Designing a nanobody against a Treponema DUF6572 protein

The target is a DUF6572 domain-containing protein from Treponema: MSVNQTKVIDGIAYDEESKKICLLLSDHLDWSNEYDHLKLLQDKLNTYAYYIQTKQYEKQYSEKEILQALIEIHFKYDISKTVEKFLQVAQDNFGEAGILIECHIEE

The starting nanobody, numbered sequentially along its chain: QVQLVESGGGSAQPGGSLRLSCAVSGSGFRVYEMGWFRQAPGKQRELVARILTAFGVTNYADSVKGRFTISRDNGWNTVYLQSNSLKPEDSAVYYCNVEVRPLYSPETADYWGQGTQVTVSS

The two are predicted to dock like this:
């Protein structure tokens, strides 16, 4: 249910308007140990990519038209420039596989 | 099949420098992390430096901060360790380590080089 559970998909929703399958990724860790935190996030993003590429969502959404897969990352804490660069690289890599990444900072 | 070849080891005087290289070869994987570890006789293998290759984030052991710099080439085929201001305490066998993900798998695996000796003498 958060970034420390790297083998778990925290949530899945289908958006009827955009026809996107949206996978939620909760990140409630602070950035006091940035390197290890980013390594956990990297591992969890890889789990999400594998889930999407193998189309495991089709068991629940077989009747839906799906045009795009989206990973929504919800950070509890503000992100640094280092984390921003991490996310840009992840977006570049995942975009080649047709996967979008968006991030949101909780208030 | 991942193969690692370290080079650049050898002898140096205190205050000197060495540049270690580790060439990563093979196919069917993506490199996720590269690092350097070292082991002196009678001691446990310890981290020296590591880098998340896709994202460029680095981490160093306290004993080498400000003296050693880890880097990699743009293709992630080679990781380097620039080792400056060498001390006798830096004498050890230095091992390259890479963490990879085989294509089409969520799991990762670590691979280790054979090691290259660094000797800093008085």

All structures and binding outcomes described here are computational predictions, not measurements.

The first candidate makes the mutation Ala54Lys in the nanobody's CDR2, and its predicted affinity is much higher than that of the starting design. Alanine only grazes the target's Val89 and Asn93, whereas lysine rests against Asn93. The longer side chain probably helps by reaching a stretch of helix that a methyl group leaves mostly uncovered. This candidate becomes the baseline, the best design so far, on which the next mutation is made and judged.

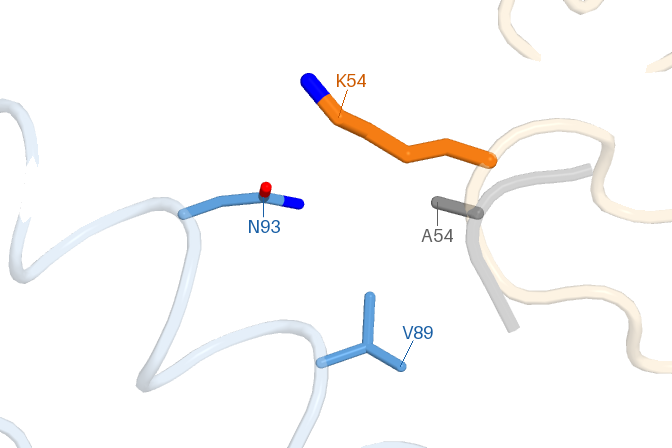
Ala54Lys beside target Val89 and Asn93, with the old side chain in gray, the new one in orange and target residues in blue. Throughout, dashed lines are the polar contacts of just the one model drawn; only those that persist from model to model count as bonds in the text.

Ser105His, in CDR3, is predicted to be neutral. The serine lies at the fringe of the target's Tyr50, and histidine makes no lasting contact with the target. There seems to be little to lose here, and the larger ring adds nothing. The baseline keeps Ser105.

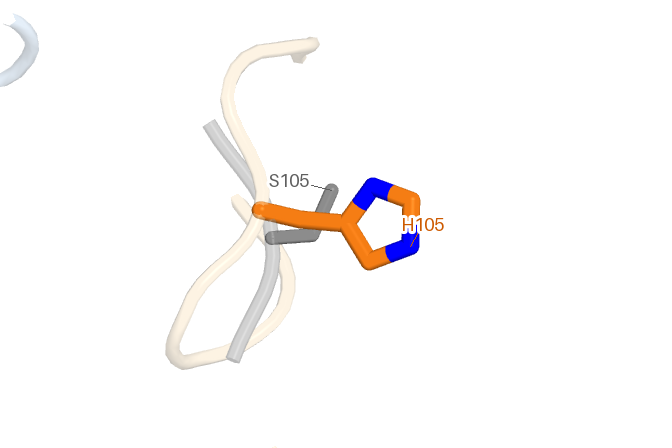
Ser105His, with no target residue close enough to be drawn.

Thr58Lys, in CDR2, is expected to reduce affinity sharply. Threonine only brushes the target's Tyr35, and the lysine variant cannot be placed on the target with confidence. So faint a contact does not explain so large a loss, though replacing a short, branched residue might disturb the neighboring Val57 and Asn59, which both lean on that tyrosine. Thr58 stays.

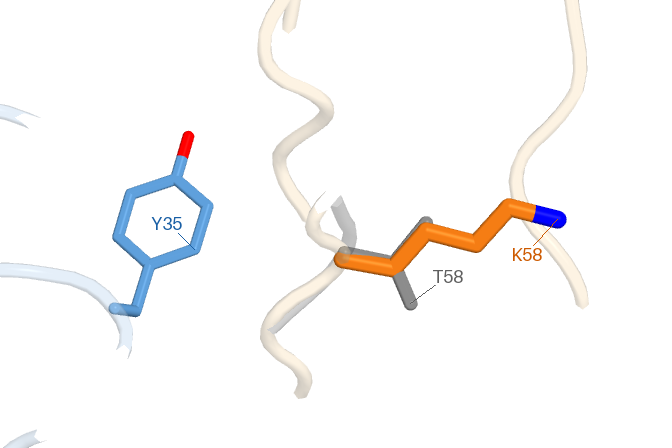
Thr58Lys near target Tyr35, with the variant laid onto the baseline's pose.

With Tyr32Asn in CDR1, predicted affinity is higher. Tyrosine sits against the target's Gln42 and Asn46 and hydrogen bonds to the latter, while asparagine keeps only the contact with Gln42. A small amide may fit this polar patch more comfortably than a bulky ring, but the contacts alone do not account for the gain. Asn32 joins the baseline.

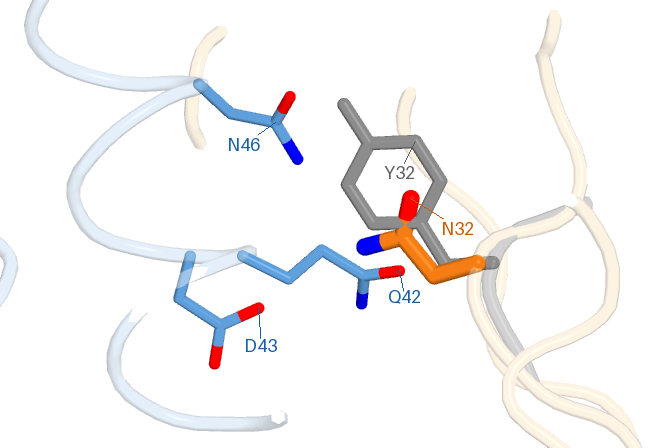
Tyr32Asn with target Gln42, Asp43 and Asn46.

The next candidate combines Arg50Asn, Ile51Trp and Leu52Glu in CDR2 with Arg101Thr in CDR3, and is predicted to diminish binding greatly. No reliable model of the complex emerges. In the baseline, Arg50 lies against the target's Tyr35 and forms a salt bridge with Asp36. The backbones of Ile51 and Leu52 hydrogen bond to Tyr35, the Leu52 side chain nestles among target Tyr35, Leu38 and Lys39, and Arg101 touches target Asn46. Removing a charge pair while putting a carboxylate in a largely nonpolar spot is plausibly costly, although no single mutation can be blamed. None is kept.

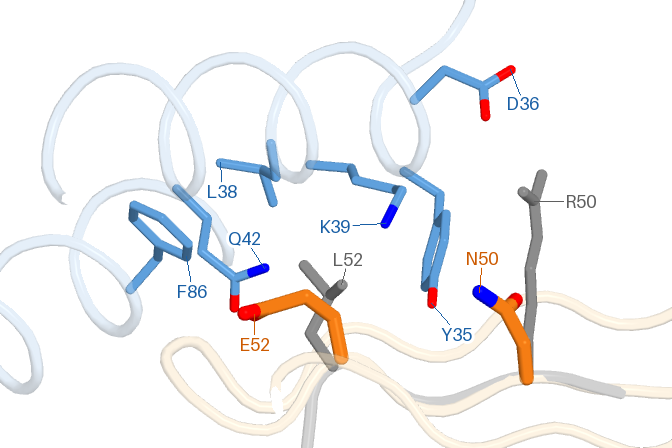
Leu52Glu and Arg50Asn laid onto the baseline's pose, with target Tyr35, Asp36, Leu38, Lys39, Gln42 and Phe86.

Asn59Gly, in CDR2, leaves predicted affinity about the same. Asparagine rests on the target's Tyr35, and glycine, with no side chain, hardly reaches it. This particular contact with the tyrosine therefore looks dispensable. With nothing gained, the baseline retains Asn59.

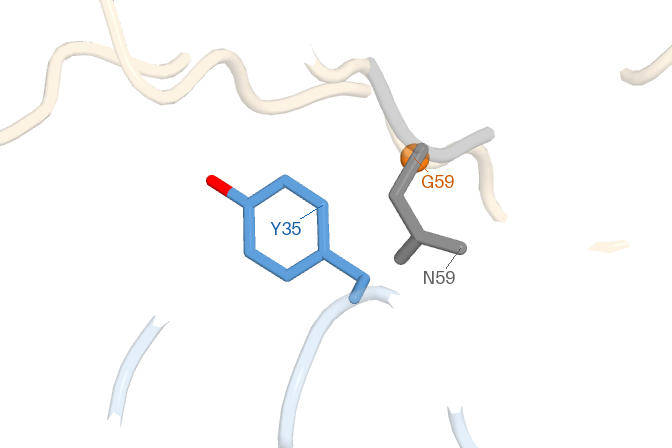
Asn59Gly next to target Tyr35.

Glu33Leu, in CDR1, is predicted to be strongly deleterious. Glutamate fits against the target's Tyr35 and Lys39, hydrogen bonding to the first and forming a salt bridge with the second. Leucine still touches Lys39 but can make neither polar interaction. The backbone hydrogen bonds from the nanobody's Ile51 and Leu52 to Tyr35 disappear too, suggesting that Glu33 helps hold the tyrosine in register with CDR2. The glutamate remains.

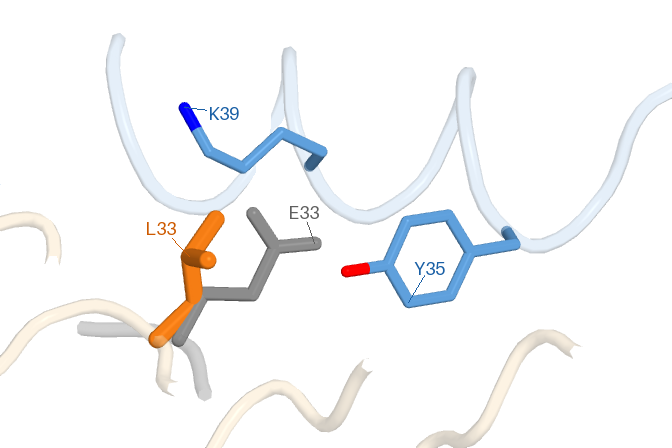
Glu33Leu with target Tyr35 and Lys39.

For Pro106Thr in CDR3, the prediction is essentially no change in binding. Proline sits on the target's Tyr50, and its backbone hydrogen bonds to Lys7 in a target loop. Threonine gives up that bond, keeps Tyr50 and adds a contact with target Thr47. The exchange appears to be an even one, and the baseline is unchanged.

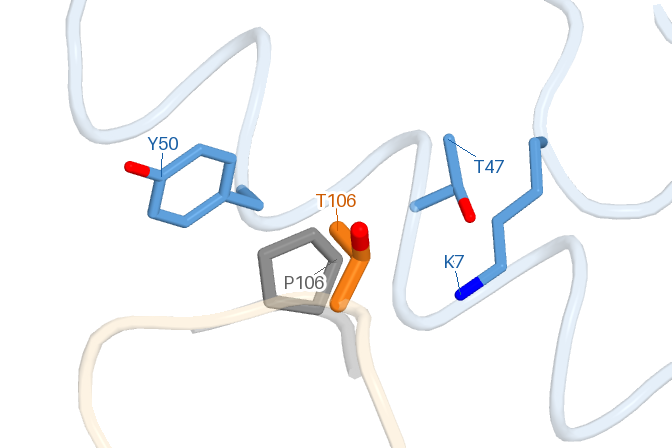
Pro106Thr among target Lys7, Thr47 and Tyr50.

Arg50Tyr, Leu52Asp and Phe55Tyr in CDR2, together with Arg101Thr in CDR3, give a far lower predicted affinity. The model finds no convincing way to dock this candidate. Tyrosine at 50 cannot replace the salt bridge to the target's Asp36, and aspartate at 52 brings charge to where leucine meets target Leu38. Also altered are Phe55, which lies against target Gln42, Phe86, Val89 and Ala90, and Arg101, beside target Asn46. The changes at 50 and 52 are reasonable suspects, but their effects cannot be separated from the rest. The whole set is dropped.

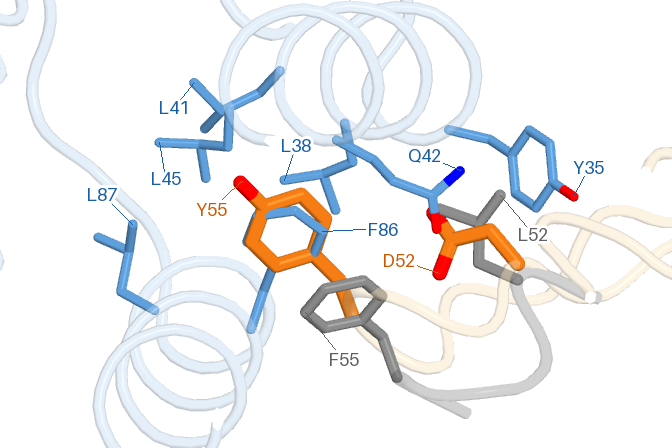
Leu52Asp and Phe55Tyr laid onto the baseline's pose, with target Tyr35, Leu38, Leu41, Gln42, Leu45, Phe86 and Leu87.

A candidate carrying Asn32Phe and Glu33Ile in CDR1, Phe55Leu in CDR2 and Thr108Ala in CDR3 is expected to reduce affinity severely. Its position on the target is uncertain. Isoleucine at 33 lacks the carboxylate that engages the target's Tyr35 and Lys39, echoing Glu33Leu. Meanwhile, a ring returns to position 32 beside target Gln42, and position 55 loses its ring next to target Phe86. Thr108 has no persistent target contact to lose. The Glu33 mutation could be enough to explain the result, but the others may contribute, and none is adopted.

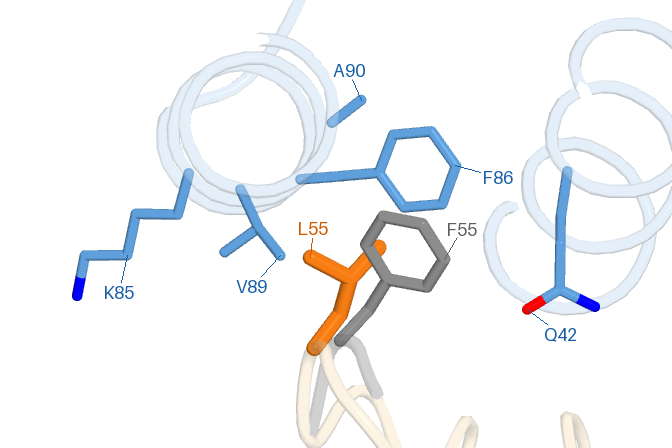
Phe55Leu laid onto the baseline's pose, with target Gln42, Lys85, Phe86, Val89 and Ala90.

Pro106Asn, in CDR3, is predicted to have little effect. Asparagine preserves both the backbone hydrogen bond to the target's Lys7 and the contact with Tyr50, and it also reaches Thr47. As with threonine, touching more of the target does not by itself improve the prediction. Proline stays in the baseline.

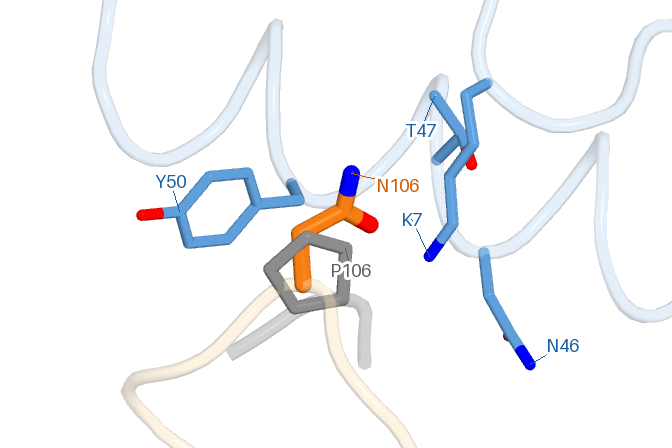
Pro106Asn with target Lys7, Asn46, Thr47 and Tyr50.

Pairing Asn32Glu in CDR1 with Val57Ser in CDR2 is predicted to diminish binding substantially. In place of asparagine's simple contact with the target's Gln42, glutamate makes a backbone hydrogen bond to it and a hydrogen bond to Asn46, but also brings its negative charge close to Asp43. Valine at 57 covers target Tyr35 and Leu38, whereas serine only skims them and Phe86. The backbone bonds from nanobody Ile51 and Leu52 to Tyr35 are lost again. Charge repulsion, weaker hydrophobic packing or both may outweigh the new bonds, and neither mutation is retained.

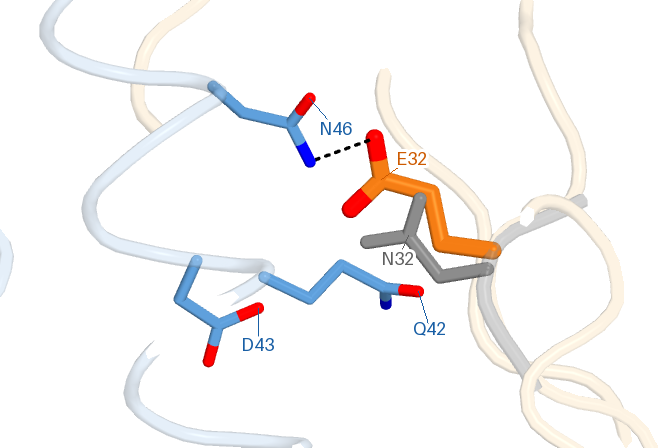
Asn32Glu with target Gln42, Asp43 and Asn46.

Arg101Leu and Pro106Val, both in CDR3, are together expected to enhance affinity. Leucine touches the target's Asn46 as arginine does, but without the charge. Valine keeps proline's contact with target Tyr50, adds Thr47 and loses the backbone bond to Lys7. Elsewhere, the nanobody's Asn32 gains a hydrogen bond to Asn46. Compact nonpolar side chains may settle better against this helix, although the credit cannot be divided between them. Both enter the baseline.

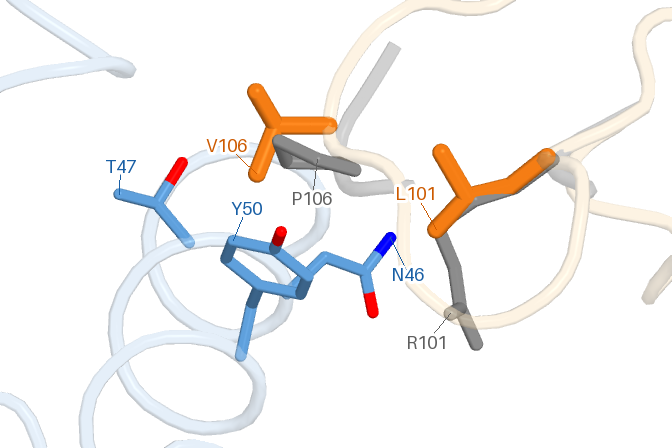
Pro106Val and Arg101Leu beside target Asn46, Thr47 and Tyr50.

Ser105Thr, in CDR3, is predicted to be neutral. Both residues make only glancing contact with the target's Tyr50, so the extra methyl group apparently finds nothing useful to do. This agrees with the earlier indifference to histidine here, and the baseline keeps its serine.

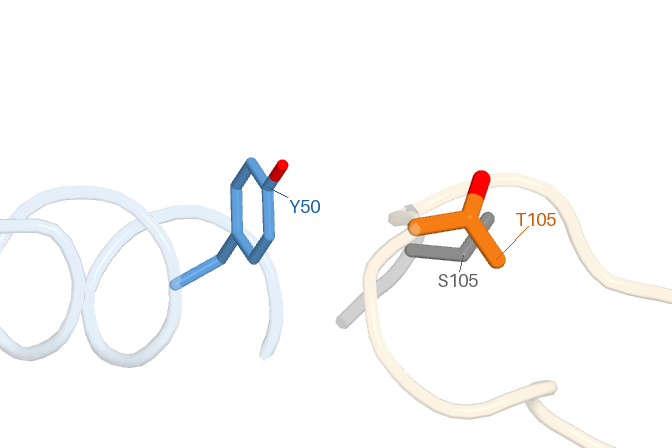
Ser105Thr near target Tyr50.

With Arg30Trp in CDR1 and Leu52Phe, Phe55Thr and Asn59Ser in CDR2, predicted affinity is much lower. This candidate yields no trustworthy bound structure. Arg30 barely reaches the target's Asn46, and the contact between Asn59 and target Tyr35 has already seemed expendable. The other mutations alter more central packing: phenylalanine at 52 may crowd the space beside target Tyr35 and Leu38, while threonine at 55 is probably too small to cover Phe86, Val89 and Ala90. Neither idea is tested alone, and the baseline stands.

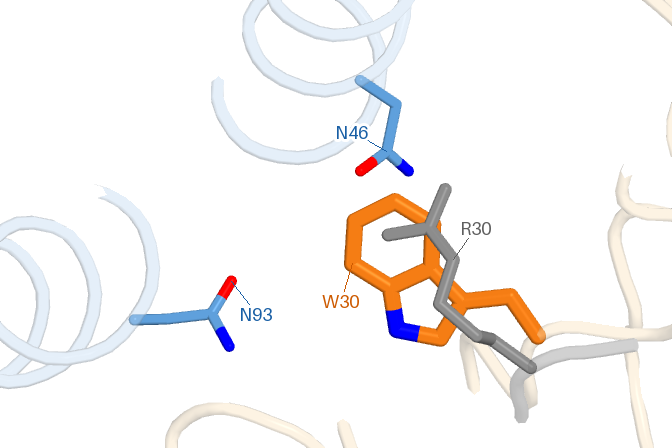
Arg30Trp laid onto the baseline's pose, with target Asn46 and Asn93.

Phe55Tyr in CDR2, combined with Leu103Asp, Tyr104Gly and Ser105Thr in CDR3, is predicted to boost binding. Tyrosine at 55 keeps the phenylalanine's contacts with the target's Gln42, Phe86, Val89 and Ala90. Position 103 has no stable target contact before or after, and 105 still just grazes target Tyr50. At 104, a tyrosine that scarcely meets Tyr50 gives way to a glycine whose backbone hydrogen bonds to it, perhaps because the loop can now bend closer. The nanobody's Val106 also gains contact with target Lys7, and Asn32 trades its Gln42 contact for a hydrogen bond to Asp43. Ser105Thr is neutral alone, but the source of the gain is otherwise unresolved. All four mutations are carried forward.

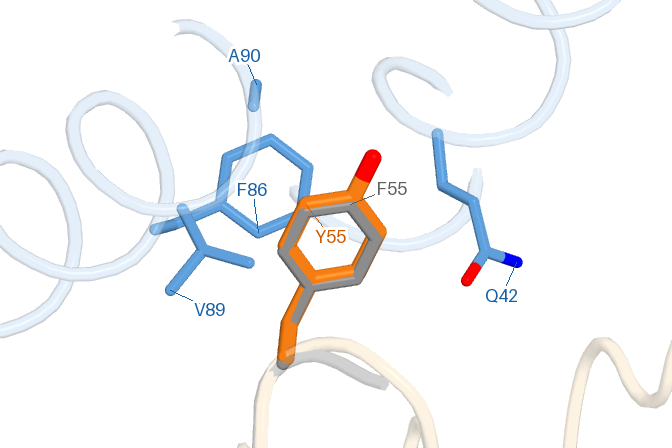
Phe55Tyr against target Gln42, Phe86, Val89 and Ala90.

This candidate is the best overall, with a confidently modelled interface and a predicted affinity far above the starting design's. It carries Tyr32Asn, Ala54Lys, Phe55Tyr, Arg101Leu, Leu103Asp, Tyr104Gly, Ser105Thr and Pro106Val.

Its sequence is: QVQLVESGGGSAQPGGSLRLSCAVSGSGFRVNEMGWFRQAPGKQRELVARILTKYGVTNYADSVKGRFTISRDNGWNTVYLQSNSLKPEDSAVYYCNVEVLPDGTVETADYWGQGTQVTVSS

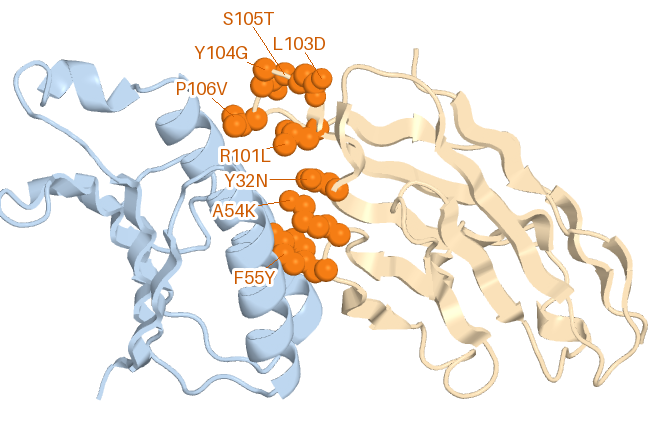
The final complex, with the target in pale blue, the nanobody in pale orange and side chains that differ from the start as orange spheres.

The predictions favor a binder built around the target's helical Tyr35, Leu38 and Lys39. On the nanobody, that means a glutamate at 33 to hydrogen bond with Tyr35, modest hydrophobic side chains such as Leu52 and Val57, and a backbone at 51 and 52 positioned to bond with the same tyrosine. Nanobody Arg50, Glu99 and Glu107 supply complementary charges for target Asp36, Lys39 and Lys7 respectively, though none is tested alone. Toward target Phe86, Val89 and Ala90, the favored designs keep an aromatic ring at 55, with a lysine at 54 reaching Asn93.

Near target Asp43 and Asn46, the predictions favor a small, neutral amide at nanobody position 32. Along target Asn46 and Tyr50, they favor Leu101 with Val106, and accommodate a glycine at 104 that bonds through its backbone. Positions 59 and 105 appear forgiving. The clearest mutations to avoid are a hydrophobic replacement for Glu33 and a lysine at 58. Evidence from combined mutations also argues against charge or extra bulk at 52, losing Arg50 or the ring at 55, a small polar residue at 57, and an acid at 32 next to the target's Asp43.